# Mutations in a minibinder against a DUF1801 protein

The starting design was an 88-residue minibinder that lay with three helices against a DUF1801 domain-containing protein from the Asgard group.

Target sequence: MSFNNSDMKNLDEIFLKIKDVLEKHSNDFYTTDRYIDSKAKDQKPAYHVYGNKEVSLFGKDPQRTYIAGVIQQKNYVSFYFSPIYSHPDDFQNISPDLDKFLKGKSCFNINNLNPSLLKEIESLLLKGIEKYKNIEWI

Starting binder: MKLPENSPEFQKLKKQYEKEMKLMRKAAKEFKKYLKENGLEKEPPGLDVDEQYASGDTLQAFIEYLEENYPEGDAGDLILFIPMFFPR

The two are predicted to dock like this:
């Protein structure tokens, strides 16, 4: 197991592990390897999950609600998690080990992954999906 | 589907969204100035926040600009909003 002896620090492996968690939902939601269409050759590895329902928020034209995504950056893997931005009171019990990676309000910049953190990310994703289903954003 | 508009939860989210909108407009203006000052500006322009338009190559360059020129948390929050400001 790539997690034995504690921490995974290889960014390629961290990206793939978090992407695997997201891909479990590929049959239920709209997913894509990128949310921009660019002709650039050196695009970062990415995977994004959206709801299938088009909803209008804040007077914007209807669009799919972003749920979560992962992007491999130069020095860390970014896990974007929209529900913590939109409903922070629902996500106050994040472990200190995961919270230390939180930047701004919605992005975890992870350079060290272990099975416990990955399990927590999976639990956050499920909780966020449940929240968004309950308010009909997805 | 609607959040109750008078709820504290909705008002907090709306205020946060308006703050991100203001910052996104500021960042786009700075990016356009950067492109002009470096002889990289194109006609027609490849990005317009108010018209919710960006070409793919210009949007990619804008995301890279945000990552290089904004604090890590601010850049991350702005990038989260890219799909809302520049729908596919």
């Amino acid at each position: 197991m790539s997690f034995n002896n504690s921490d995974m620090k290889n960014l390629d492996e961290i990206f793939l592990k978090i992407k695997d968690v997201l891909e479990k939902h590929s049959n239920d939601f709209y997913t894509t390897d990128r949310y921009i269409d660019s002709k650039a050759k050196d695009q970062k590895p990415a995977y994004h999950v959206y709801g299938n329902k088009e909803v209008s928020l804040f007077g914007k034209d209807p669009q799919r609600t972003y749920i979560a995504g992962v992007i491999q950056q130069k020095n860390y893997v970014s896990f974007y998690f929209s529900p913590i931005y939109s409903h922070p009171d629902d996500f106050q019990n994040i472990s200190p080990d995961l919270d230390k990676f939180l930047k701004g309000k919605s992005c975890f910049n992870i350079n060290n992954l272990n099975p416990s953190l990955l399990k927590e990310i999976e639990s956050l994703l499920l909780k966020g999906i449940e929240k968004y289903k309950n308010i009909e954003w997805i | 589907m609607k959040l109750p508009e008078n709820s504290p939860e909705f008002q907090k989210l709306k205020k946060q969204y308006e703050k991100e909108m203001k910052l996104m407009r500021k960042a786009a203006k700075e990016f356009k100035k950067y492109l002009k000052e470096n002889g990289l500006e194109k006609e027609p322009p490849g990005l317009d926040v108010d018209e919710q338009y960006a070409s793919g190559d210009t949007l990619q360059a804008f995301i890279e600009y945000l990552e290089e020129n904004y604090p890590e948390g601010d850049a991350g929050d702005l990038i989260l909003f890219i799909p809302m400001f520049f729908p596919r």

Helix 1 rested on the target's Phe58, Tyr85 and Trp137, while helix 2 reached its Ile36, Lys44 and Gln73. Helix 3 set a hydrophobic stretch, Ile79 to Pro83, among target tyrosines, with the binder's Glu72 and Asp77 making hydrogen bonds alongside. All structures and binding effects here were computed, not measured, and may be mistaken.

Step 1. With L13N and E72D together, computed binding went down sharply. Leu13 had packed against the target's Phe58, Tyr85, Ser86 and Trp137, and Glu72 had hydrogen-bonded to its Tyr76 and Asn109. The mutant could not be placed reliably. A shorter acid might fall short of those partners, but neither mutation was tested alone.

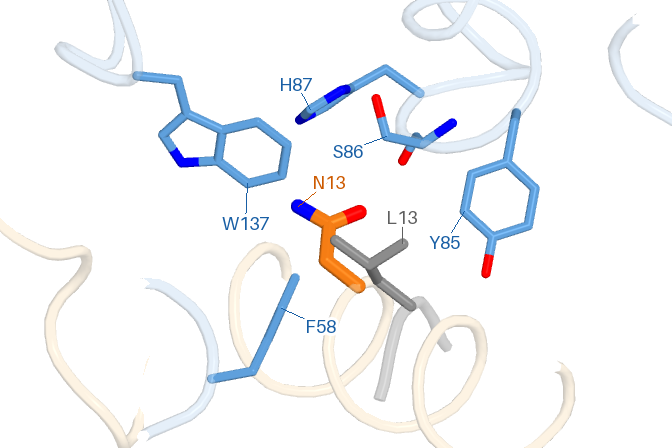
L13N beside target Phe58, Tyr85 and Trp137, with the old side chain gray, the new one orange and target residues blue. Only one of the repeated predictions is pictured each time, with dashes for its possible hydrogen bonds; the description keeps to bonds found in a majority of the models.

Step 2. L13D left predicted affinity about where it started. Aspartate still touched the target's Phe58 and Trp137, and exchanged contact with Tyr85 and Ser86 for a hydrogen bond to His87. Binder Lys12 also formed a salt bridge with target Asp89, so polar gains may have offset lost packing. The starting design remained the incumbent.

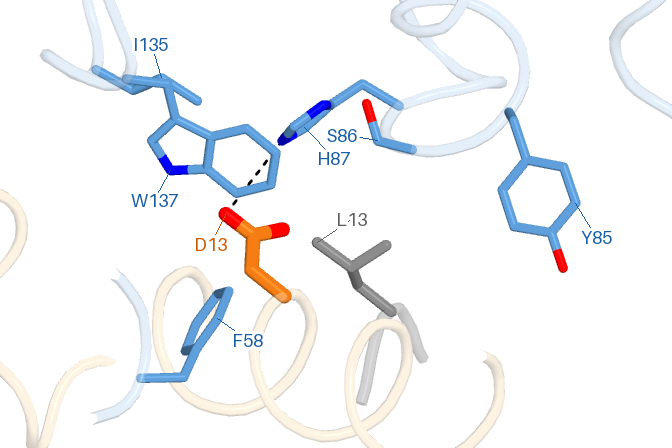
L13D with target Phe58, His87 and Trp137.

Step 3. R88Y made no real difference to computed binding and was dropped. The binder's terminal arginine had only grazed target Ile36 and Asp37, whereas tyrosine lay against Tyr35 and Ile36. Packing from a chain end, which is often mobile, may be worth little.

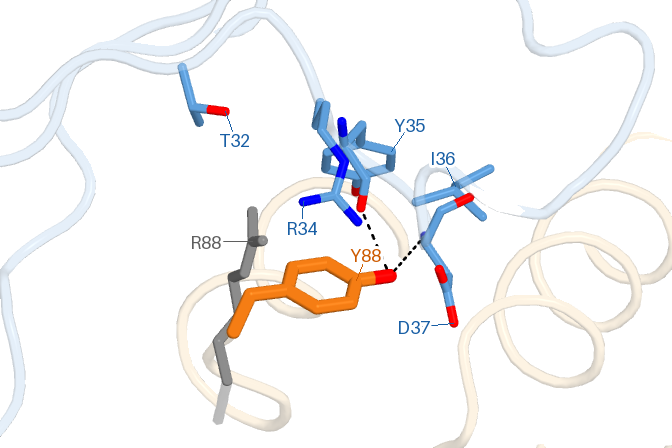
R88Y near target Tyr35, Ile36 and Asp37.

Step 4. The modelled interface deteriorated with F81Y. The binder's Phe81 had leaned on target Tyr85, and an added hydroxyl could be costly if buried without a partner. That remains a guess, because the mutant gave no trustworthy pose.

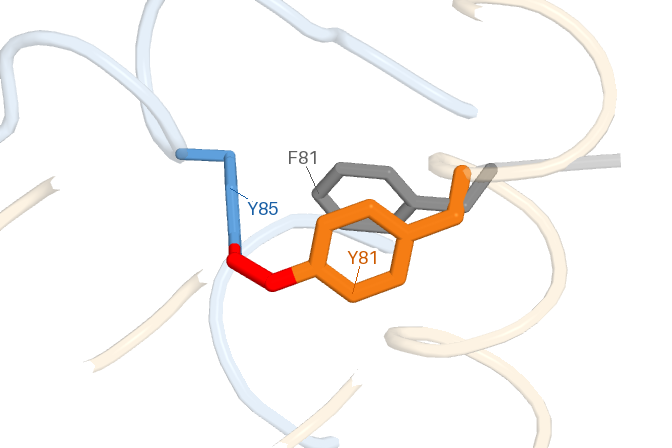
F81Y beside target Tyr85.

Step 5. L13F increased predicted affinity and became the incumbent. Phenylalanine met the same target residues as leucine: Phe58, Tyr85, Ser86 and Trp137. Its broad ring plausibly fitted this largely aromatic patch more fully. Nearby, binder Glu9 gained a salt bridge to target Lys131, though it also approached the like charge of Asp90.

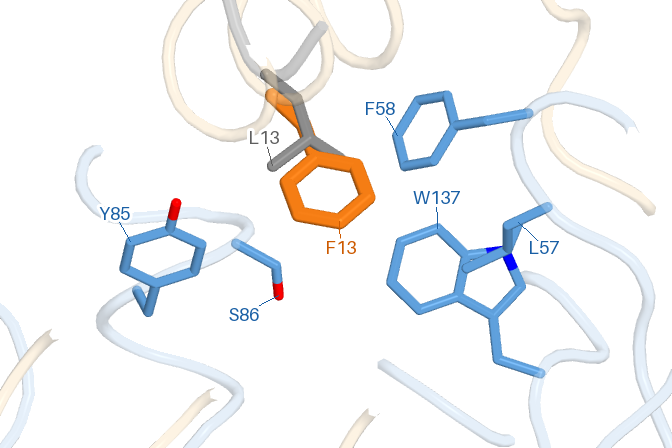
L13F among target Phe58, Tyr85, Ser86 and Trp137.

Step 6. When F13M followed, computed binding went down, so Phe13 stayed. Methionine kept the target's Phe58, Ser86 and Trp137 but lost Tyr85. A flexible chain may substitute poorly for the ring, although the missing contact is unlikely to be the whole reason, since aspartate had lost it too and still matched leucine.

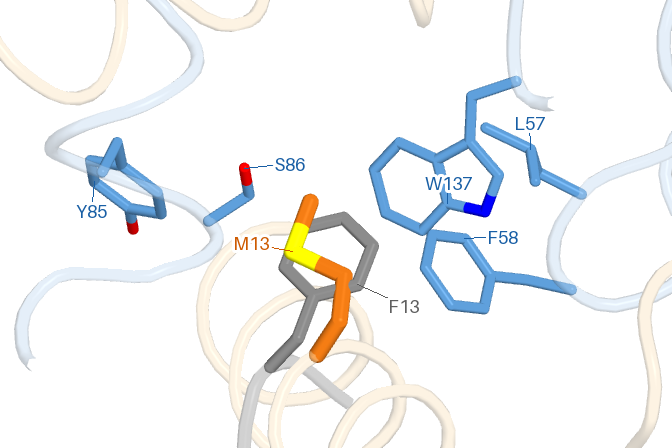
F13M among target Phe58, Tyr85, Ser86 and Trp137.

Step 7. Predicted affinity held steady with M1N, which was not kept. Met1 had made a main-chain hydrogen bond to the backbone of target Asn134, while asparagine merely brushed Val55 and Glu136. That bond at the binder's tip apparently mattered little.

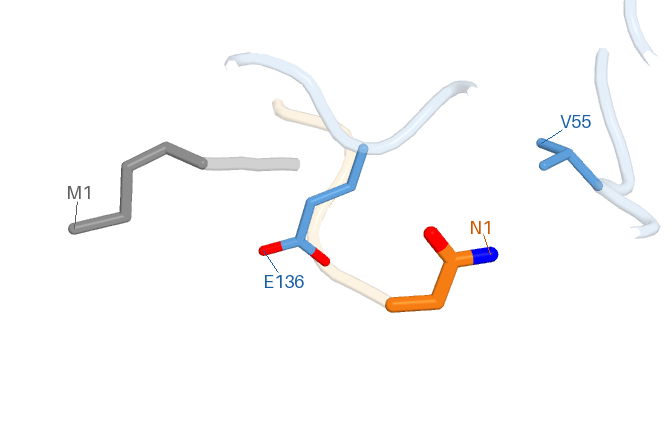
M1N near target Val55 and Glu136, with the old binder laid onto the new pose.

Step 8. I63L left the modelled interface no better or worse. Both isomers packed from helix 2 against target Tyr35, as one might expect of similar hydrophobic side chains. New hydrogen bonds elsewhere, to the target's Lys60 and Ser106, were not enough to displace the incumbent.

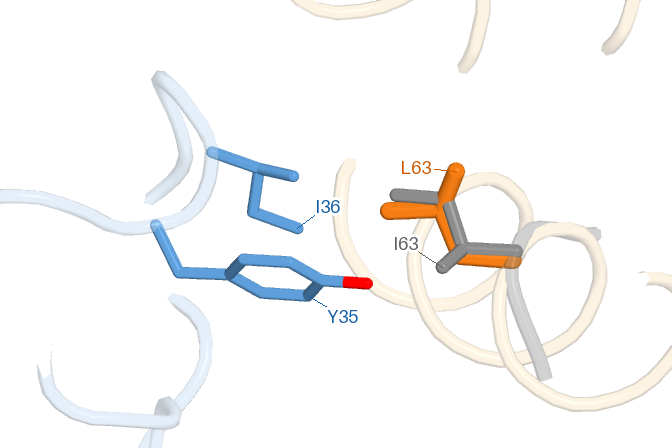
I63L beside target Tyr35 and Ile36.

Step 9. After F85L, computed binding was essentially unchanged. The binder's Phe85 had only skimmed target Gln63, and leucine found no lasting partner, so there seemed little to lose in this pose. Phenylalanine was retained.

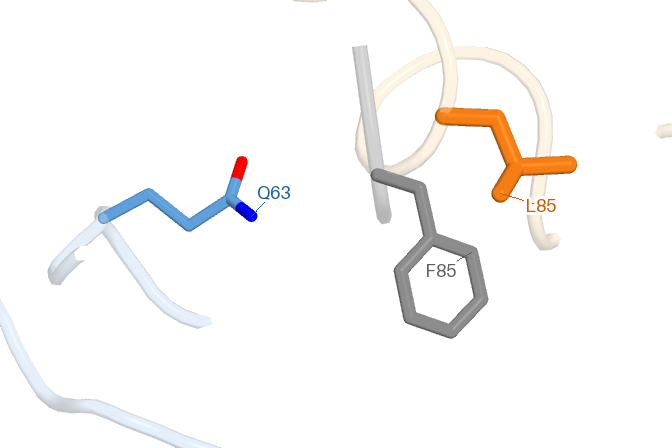
F85L near target Gln63.

Step 10. P83F produced a large increase in predicted affinity and was carried forward. Proline had touched target Tyr66 and made a backbone hydrogen bond to Tyr50. Phenylalanine gave up that bond but packed against the target's His48, Tyr66, Ile71 and Tyr80. The ring probably filled a largely aromatic hollow that proline could not, and restoring a backbone NH may also have suited helix 3. On helix 2, Gln60 gained a hydrogen bond to target Ser38.

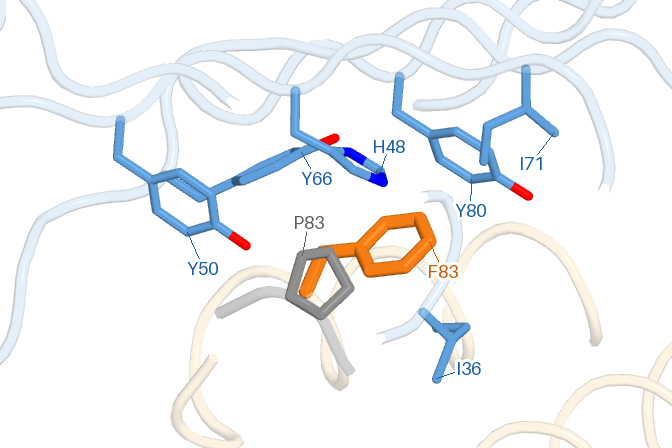
P83F among target His48, Tyr50, Tyr66, Ile71 and Tyr80.

Step 11. Pairing F13I with L80W left computed binding level with the incumbent, and neither was adopted. Isoleucine lost the target's Leu57, Phe58, Tyr85 and Ser86, touching only His87 and Trp137. Tryptophan kept leucine's contacts with target Tyr66, Tyr80, Ser82, Tyr85 and Ser106, and added a hydrogen bond to Ser82. A loss and a gain may have cancelled, but the pair cannot establish that.

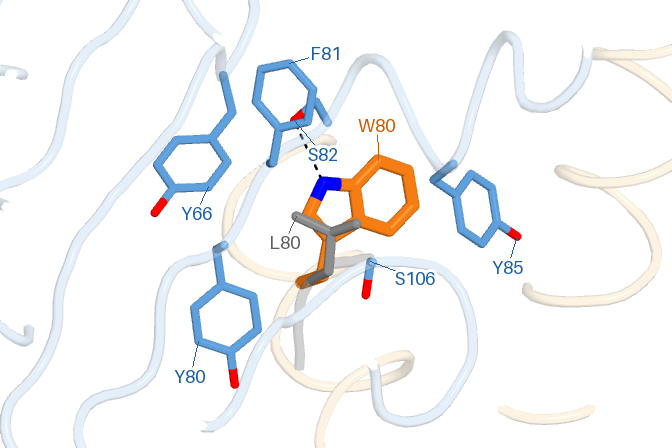
L80W among target Tyr66, Tyr80, Ser82 and Tyr85.

Step 12. F10Y had no appreciable effect on predicted affinity and was set aside. Binder Phe10 had rested on the target's Leu57 and Phe58. Tyrosine let go of Leu57 but stayed on Phe58 and hydrogen-bonded to its backbone, seemingly an even trade.

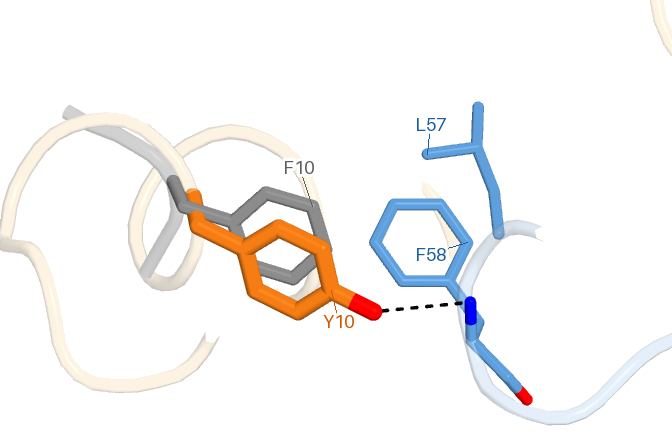
F10Y beside target Leu57 and Phe58.

Step 13. The modelled interface fared about the same with E20Y, and Glu20 remained. Glutamate had scarcely reached target Tyr85, whereas the new ring packed against it. The contacts do not explain why this brought no benefit.

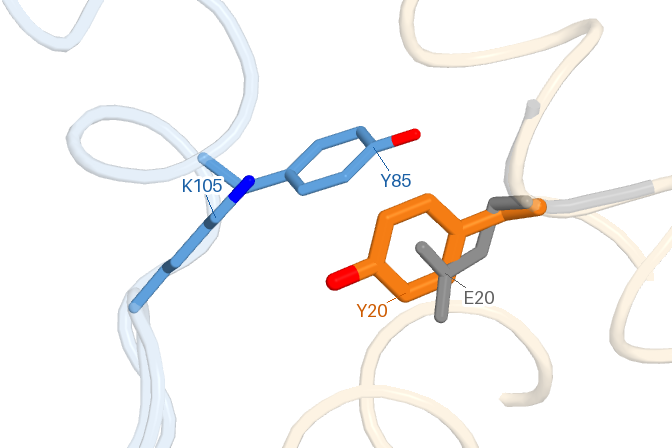
E20Y near target Tyr85 and Lys105.

Step 14. Q52M hardly moved computed binding, leaving the incumbent in place. Glutamine and methionine in this binder loop both lay against target Lys60, suggesting that the contact did not depend on the amide.

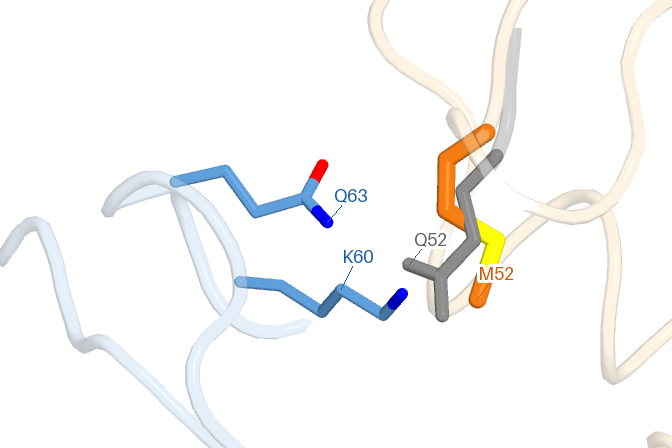
Q52M near target Lys60 and Gln63.

Step 15. With E20D and E67L, computed binding went up, and both entered the incumbent. Where Glu20 had made only glancing contact, aspartate packed against target Tyr85, hydrogen-bonded to it and formed a salt bridge with Lys105. Leu67 gave up glutamate's salt bridge to target Lys44 and rested on Gln73, while the binder's Gln60 and Glu64 gained hydrogen bonds to target Gln43 and Tyr35, respectively. The gain could reflect a better placed acid, a resettled helix 2 or both.

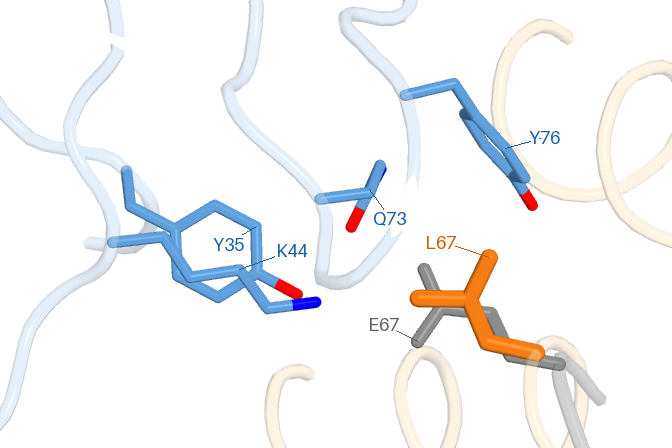
E67L with target Tyr35, Lys44, Gln73 and Tyr76.

Step 16. F10W with L80Q gave much the same predicted affinity and was not taken up. Tryptophan lay on target Phe58 as phenylalanine had. Glutamine lost leucine's packing against the target's Tyr66 and Tyr85, but hydrogen-bonded to its Ser82, Ser106 and the backbone of Phe81. Those bonds may have paid for placing a polar group there.

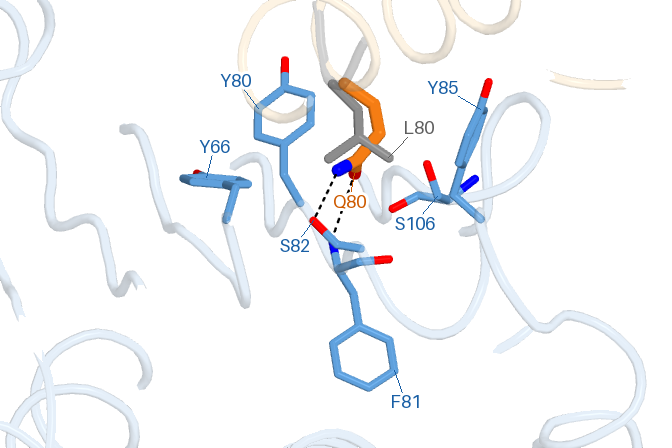
L80Q among target Tyr80, Phe81, Ser82 and Ser106.

The best design was that of step 15, carrying L13F, E20D, E67L and P83F, with predicted affinity far above that of the start.

Final binder: MKLPENSPEFQKFKKQYEKDMKLMRKAAKEFKKYLKENGLEKEPPGLDVDEQYASGDTLQAFIEYLLENYPEGDAGDLILFIFMFFPR

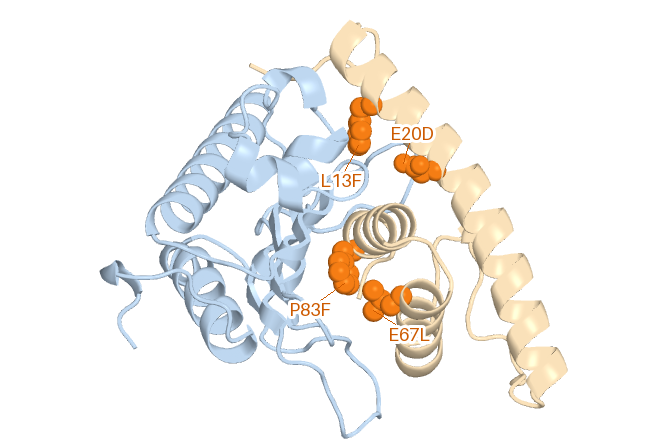
The whole final complex, with the target pale blue, the binder pale orange and the side chains changed by L13F, E20D, E67L and P83F as orange spheres.

Against this target, the predictions favored phenylalanine at two binder positions: 83, facing the target's His48, Tyr66, Ile71 and Tyr80, and 13, facing its Phe58, Tyr85 and Trp137. Binder position 80 also packed extensively as leucine, though tryptophan and glutamine, each hydrogen-bonding to target Ser82, were tolerated in double mutants. Around this core, the predictions favored Asp20, a short acid facing target Tyr85 and Lys105, together with hydrophobic Leu67.

They argued against methionine at binder position 13, tyrosine at 81, and the combination of Asn13 with Asp72. Mutations at the chain ends, or an extra peripheral contact alone, offered little. The clearest predicted gains came from setting a ring among several of the target's own.